# Minibinder mutations against a GIY-YIG domain-containing protein

The target was a GIY-YIG domain-containing protein from Halobacteria, possibly represented by a single domain.

Target sequence: MPIAKNWSEAKKSHIKEKAPSKSGVYELKCFGELTYIGHSSDIQSRLLEHLSEKDPNYYRFETAGWLSSSKKMEDKHLTRYERKHGSLPAWNDNDTRAKR

Starting minibinder: DESEENLTPAQRRARRELLRILRRAFRGPPRVFRRFARFGSLRGLVRAILRSPEYQRFMRFMRRNAGRIRAFFRVNGPALNAAFDDDDD

A model of the two together, with the target as the first chain:
């Protein structure tokens, strides 16, 4: 099952206000396509990094519960996506897009 | 799904406008634009853009043209979402 939350606009002020500095899984969307699935021990910091590097349009996240692993959550979402689509999300395959 | 005949009118318009933006973004190297123009579906076109090595150049063009891009999404956002609305996994 995908993250159950509504999509939020990928803006710096929105991420700083709404995304927690907590562990969990997140997804990025661009042009209506889910483009990236990732995990982090600090969702807010990671989303800000992606915003500066990838220009997503939307994001959403799910915090890891105290009995959950963000890596296991990510693996579950990636596996489901790959089974449905035959490949990883576009930016998971191309995560080496121009870094400075 | 490569056929234009399978698109709704709104999706066909969105694809046409996206191709128009791409033509402007890649006017120097027309081979790049022609590669994108081969995709008949809106979903296929979007996936091709997002996976391409030229994606960063396209994003820089979009940043320089933010007003046009905002207008594009205001008009065409629903068609883009409908093209991917089966992503309910």
């Amino acid at each position: 099952m995908p993250i159950a939350k509504n999509w939020s606009e990928a803006k710096k002020s929105h991420i700083k206000e709404k995304a927690p500095s907590k562990s969990g899984v997140y997804e990025l969307k661009c042009f209506g396509e889910l483009t990236y699935i990732g995990h982090s021990s600090d969702i807010q910091s990671r989303l800000l990094e992606h915003l500066s590097e990838k220009d997503p349009n939307y994001y959403r996240f799910e915090t890891a519960g105290w009995l959950s692993s963000s890596k296991k959550m990510e693996d579950k979402h990636l596996t489901r996506y790959e089974r449905k689509h035959g490949s990883l999300p576009a930016w998971n395959d191309n995560d080496t897009r121009a870094k400075r | 799904d490569e056929s234009e005949e399978n698109l709704t009118p709104a999706q066909r318009r969105a694809r046409r406008e996206l191709l128009r933006i791409l033509r402007r973004a890649f006017r120097g190297p027309p081979r790049v634009f022609r590669r994108f123009a081969r995709f008949g579906s809106l979903r296929g076109l979007v996936r091709a853009i997002l996976r391409s090595p030229e994606y960063q150049r396209f994003m820089r063009f979009m940043r320089r043209n933010a007003g046009r891009i905002r207008a594009f999404f205001r008009v065409n956002g629903p068609a883009l979402n409908a093209a991917f609305d089966d992503d309910d996994d």

All structures and binding outcomes described here were computed, and none was measured.

## Round 1: R51->Q and Y55->W

The binder mutations R51->Q in helix 3 and Y55->W in helix 4 ranked about level with the starting design, which remained the baseline. Neither design could be placed reliably on the target, so contacts offered no explanation.

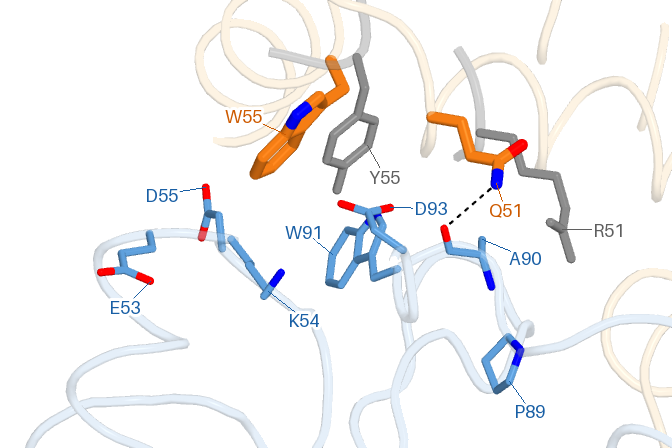
R51->Q and Y55->W near target K54, D55, A90 and W91, with old side chains in gray, new ones in orange and target residues in blue. Dashes in these pictures mark polar contacts in a single prediction; only those that persist from model to model count as bonds in the text.

## Round 2: L50->M

L50->M, in helix 3, ranked worse and was dropped. Methionine is more flexible than leucine, but with the binding pose still uncertain, the loss could not be traced to any interaction.

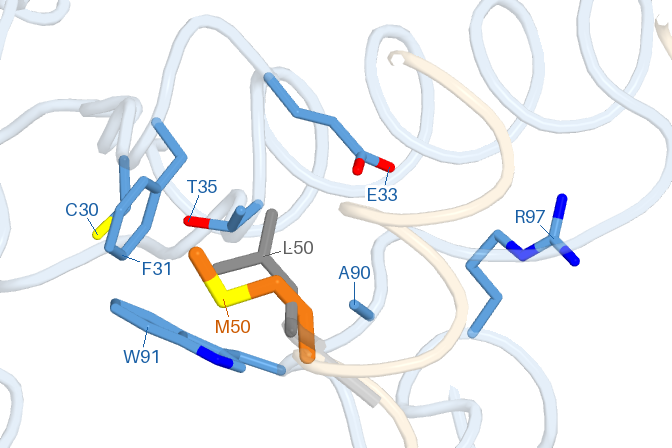
L50->M with target C30, E33 and W91.

## Round 3: M62->R

M62->R, in helix 4, gave a large predicted gain and became the baseline. Where the methionine design had lacked a dependable pose, the arginine design settled on the target. Binder R62 lay against target F31, formed a salt bridge with target D55 and hydrogen-bonded to the backbone of that aspartate.

Both residues belong to target loops. Arginine probably suited the site because its long stem can rest on an aromatic ring while its charged tip engages a carboxylate and a backbone carbonyl. Methionine offers only the nonpolar part of that combination.

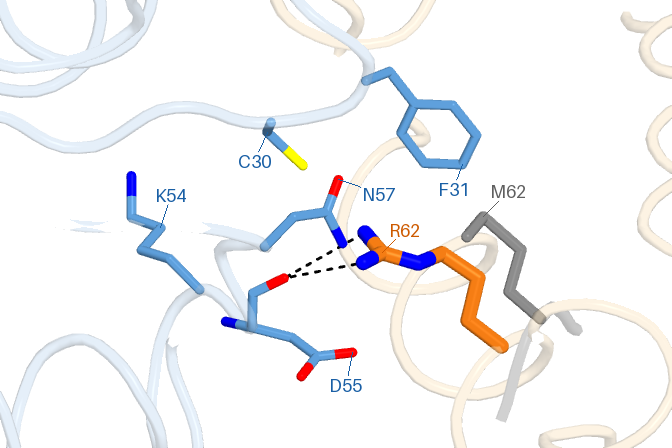
M62->R with target F31, K54, D55 and N57.

## Round 4: M59->V and N81->D

With M59->V in helix 4 and N81->D in helix 5, the design was predicted to bind better, and both were carried into the baseline. Binder M59 had touched target E53, K54 and D55, whereas the shorter valine met only D55. Binder N81 had merely grazed target G32, but the aspartate formed a salt bridge with K29 on a target strand.

Elsewhere, binder R51 gained a salt bridge to target E33 and lost a hydrogen bond to the backbone of target L88. Binder R47 and L50 gave up packing against target E33 and W91, respectively. The new charge pairs were a plausible source of the gain, although the mutations' separate shares were unknown.

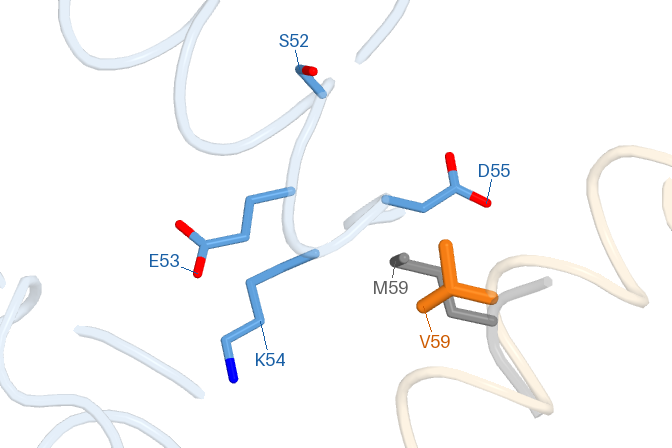
M59->V with target E53, K54 and D55.

## Round 5: D81->P

D81->P ranked far worse and was discarded. The salt bridge to target K29 vanished, leaving the proline only a faint contact with target G32. Binder R43 took over from R51 in pairing with target E33, and binder V59 left target D55. Losing the charge probably mattered, and proline, which lacks a backbone NH, may also have disturbed helix 5.

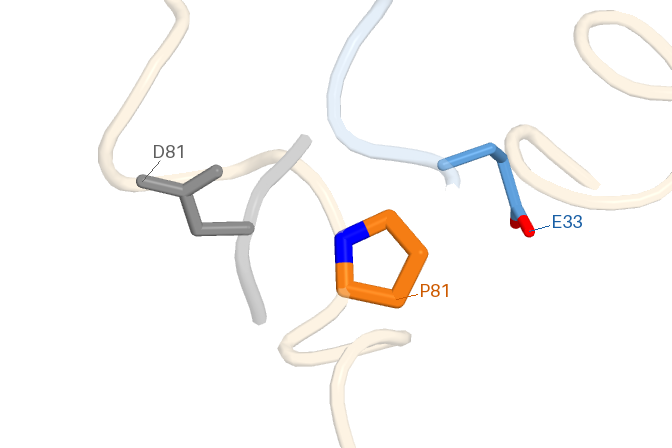
D81->P near target E33, with the old binder superimposed on the new pose.

## Round 6: R63->K and F73->Y

Combining R63->K in helix 4 with F73->Y in helix 5 produced a predicted loss, and the baseline stood. Binder R63 had hydrogen-bonded to the backbone of target L51 and S52, while lysine reached only S52. The tyrosine kept the phenylalanine's packing against target F31 and N57 and added a hydrogen bond to N57. Target E33 again paired with binder R43 in place of R51. This round alone could not assign the loss to either mutation.

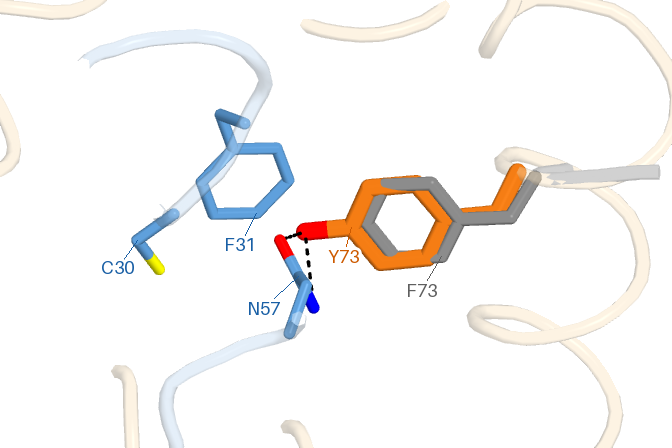
F73->Y with target C30, F31 and N57.

## Round 7: D89->E

D89->E, at the binder's C-terminus, left the ranking essentially unchanged and was not adopted. The aspartate's backbone had hydrogen-bonded to target R80, which the glutamate only brushed. That bond, at a probably mobile chain end, appeared to contribute little.

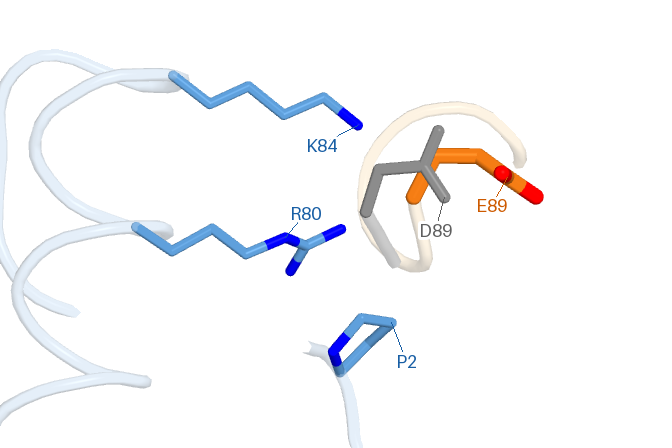
D89->E with target P2, R80 and K84.

## Round 8: D88->W

D88->W, at the end of helix 5, brought neither a predicted gain nor a loss, so the aspartate stayed. Binder D88 had made only glancing contact with target P2, W7 and R60. Tryptophan laid its large ring against target W7, K29 and L34, yet the added packing did not translate into a better rank.

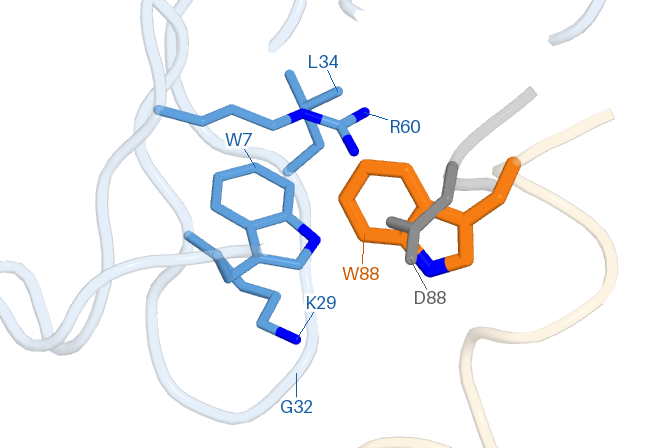
D88->W with target W7, K29, L34 and R60.

## Round 9: R51->K

The R51->K variant was inferior by the score and was set aside. Binder R51 had formed a salt bridge with target E33 and rested against target A90. Lysine kept the A90 contact but paired with target D93, while binder R43 picked up E33 and binder R47 hydrogen-bonded to target S87 and L88. Positive charge alone therefore seemed insufficient, and arginine's longer reach and broader tip may have held a more favorable arrangement around E33.

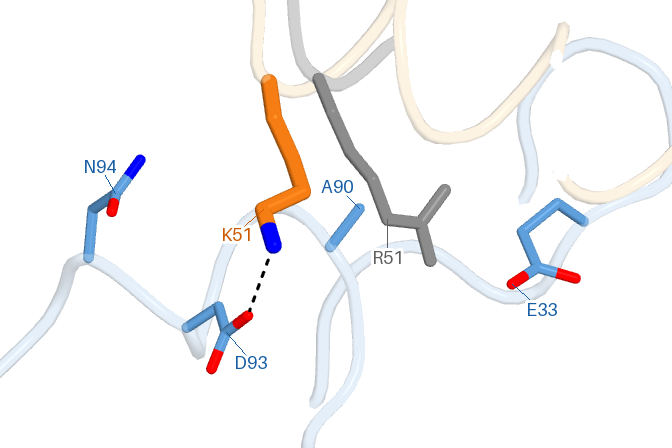
R51->K with target E33, A90 and D93.

## Round 10: R47->K and R63->M

R47->K in helix 3, together with R63->M, was predicted to bind worse, and neither was kept. Binder R47 had formed a salt bridge with target E33 in the baseline, but lysine scarcely reached that residue. Methionine touched target S52 without replacing the hydrogen bonds from binder R63 to the backbone of target L51 and S52. Either loss of polar contact could have been responsible, and a new contact between binder V59 and target K54 did not compensate.

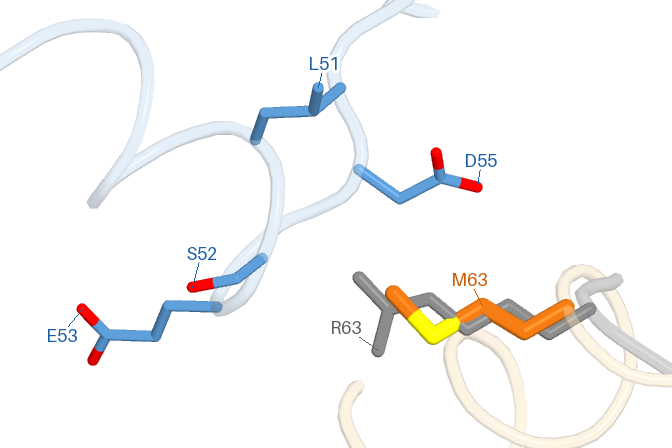
R63->M with target L51, S52, E53 and D55.

## Round 11: D81->Y

A large predicted loss followed D81->Y, and the aspartate was retained. Tyrosine sat against target G32 but could not form the salt bridge with target K29. As with proline, binder R51 lost target E33 and binder V59 lost target D55. Because tyrosine is compatible with a helix, the shared outcome pointed to the missing negative charge more than to backbone distortion.

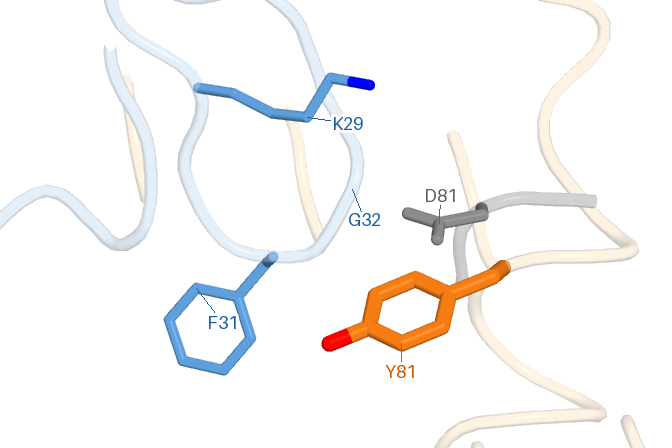
D81->Y with target K29, F31 and G32.

## Round 12: R62->E and F73->N

The pair R62->E and F73->N ranked far below the baseline and was rejected. Glutamate made no lasting contact with the target, forfeiting all of binder R62's interactions with target F31 and D55. The asparagine stayed against target F31 and N57 and added hydrogen bonds to both. Binder Y55 lost its hold on target K54, and binder R51 lost target E33.

Placing a negative charge near target D55 was a likely cause, consistent with round 3. Removal of the aromatic ring at binder position 73 may have contributed as well.

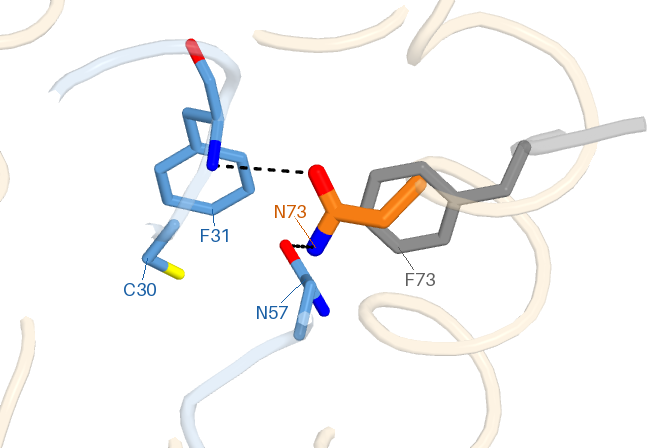
F73->N with target C30, F31 and N57.

## Round 13: A66->P

A66->P, in helix 5, was predicted to weaken binding and was not carried forward. Neither residue had a persistent contact with the target. However, binder R62 lost its packing against target F31, and binder R63 lost its hydrogen bond to the backbone of target L51. Proline may have altered the local backbone enough to displace these nearby arginines.

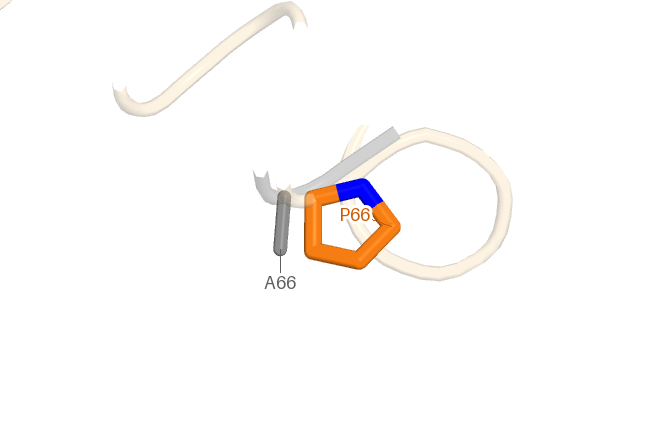
A66->P, with no target residue close enough to be drawn.

## Round 14: V46->I

V46->I, in helix 3, roughly tied with the baseline, which kept its valine. Both branched, nonpolar side chains leaned on target F31. The site apparently had room for an extra carbon but gained nothing from it.

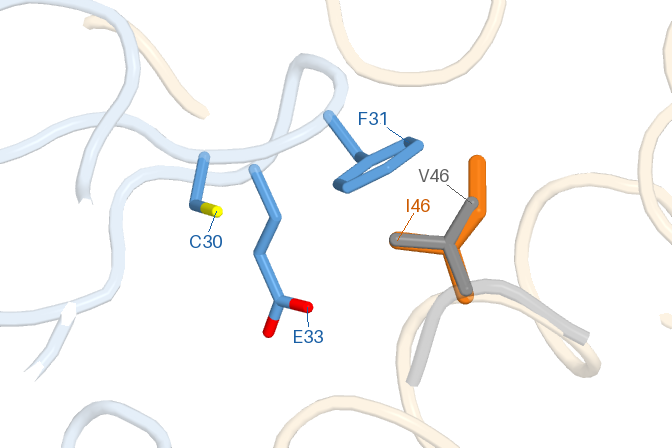
V46->I with target C30, F31 and E33.

## Round 15: F73->Y and D88->F

The design carrying F73->Y and D88->F ranked worse, leaving the baseline in place. This time the tyrosine only skimmed target F31 and N57, against which binder F73 had packed. The phenylalanine at binder position 88 lost even the aspartate's light contacts with target P2, W7 and R60. Since that position had tolerated tryptophan, looser packing at position 73 was the likelier cause, though it was not isolated.

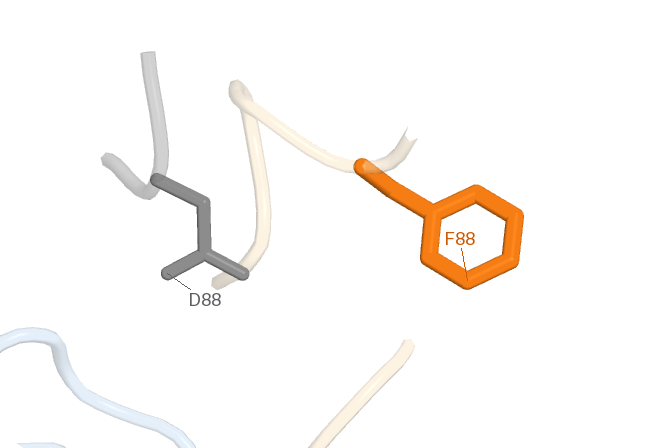
D88->F, with the old binder superimposed on the new pose and no target residue close enough to be drawn.

## Round 16: R51->H and D86->Y

R51->H, combined with D86->Y in helix 5, was far inferior by the score, and both were dropped. The shorter, mostly uncharged histidine kept the contact with target A90 but not the salt bridge to target E33. Tyrosine packed against target E33 and L34, giving up the hydrogen bond from the backbone of binder D86 to target K84. The lost salt bridge echoed round 9, but the tyrosine could also have contributed.

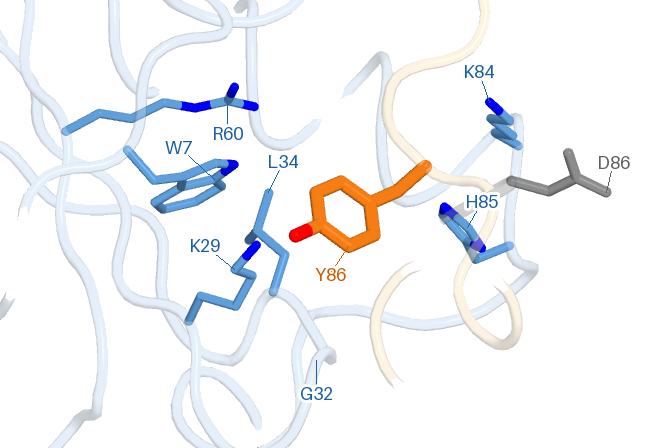
D86->Y with target K29, L34, K84 and H85.

## Round 17: R63->K

On its own, R63->K made no appreciable difference to the rank and was not adopted. Lysine again kept the hydrogen bond to the backbone of target S52 and lost the one to target L51, while binder V59 gained contact with target K54. This suggested that the loss in round 6 came from F73->Y or from the combination.

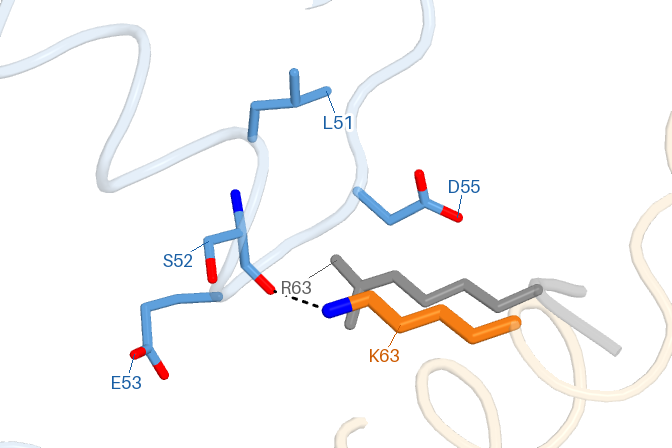
R63->K with target L51, S52, E53 and D55.

## Round 18: D89->N

D89->N was predicted to bind about as well as the baseline, which was retained. The asparagine had no consistent target contact, and the hydrogen bond from the binder's backbone to target R80 disappeared. As in round 7, that bond seemed dispensable, and here so did the side chain's charge.

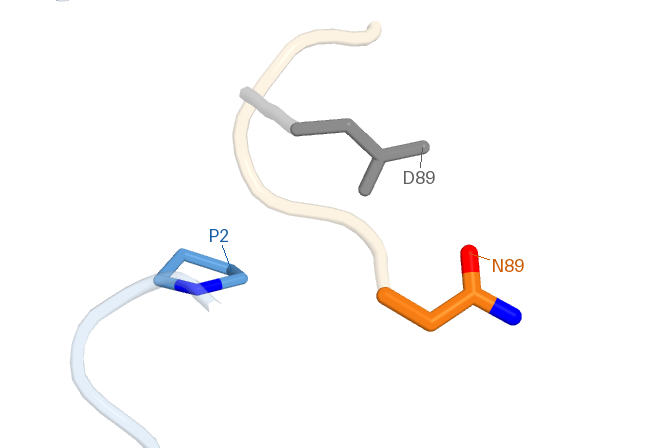
D89->N near target P2, with the old binder superimposed on the new pose.

## Final design

The best design was the round 4 baseline, carrying M59->V, M62->R and N81->D. It ranked far better than the starting design, and its interface was predicted with confidence.

Final sequence: DESEENLTPAQRRARRELLRILRRAFRGPPRVFRRFARFGSLRGLVRAILRSPEYQRFVRFRRRNAGRIRAFFRVNGPALDAAFDDDDD

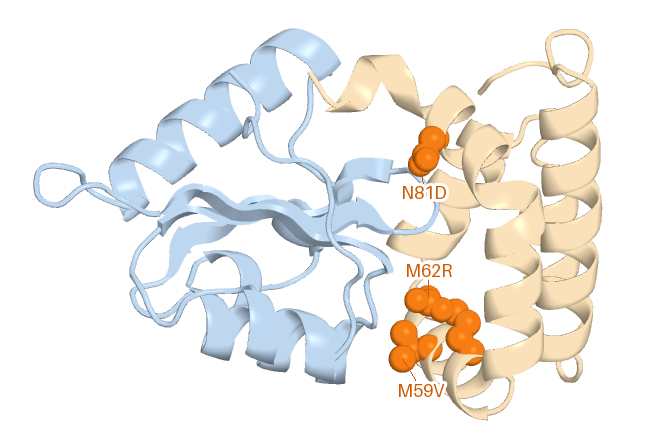
The final complex, with the target in pale blue, the binder in pale orange and the side chains of M59->V, M62->R and N81->D as orange spheres.

## What the predictions favored for this target

The predictions favored a nonpolar pocket around target F31, bordered by matched charges. Binder V46, F58, F72, F73 and L80 surrounded that ring, while binder L50 met target C30 and E33, and binder F84 covered target G32 and E33. Position 46 accepted valine or isoleucine. Position 73 fared best as phenylalanine, although its more polar replacements were tested only alongside other mutations.

The clearest preferences were arginine at binder position 62, bridging target F31 and D55, and aspartate at position 81, facing target K29. Target E33 was best served by arginine at binder position 51, accompanied by R47. Binder position 63 accepted arginine or lysine as a hydrogen-bond donor to the target backbone around S52.

The predictions argued against removing those salt bridges, even in exchange for others, and against proline at binder positions 66 and 81. An acidic residue facing target D55 also appeared unfavorable. Binder positions 88 and 89 tolerated single mutations, but extra packing at position 88 brought no predicted benefit.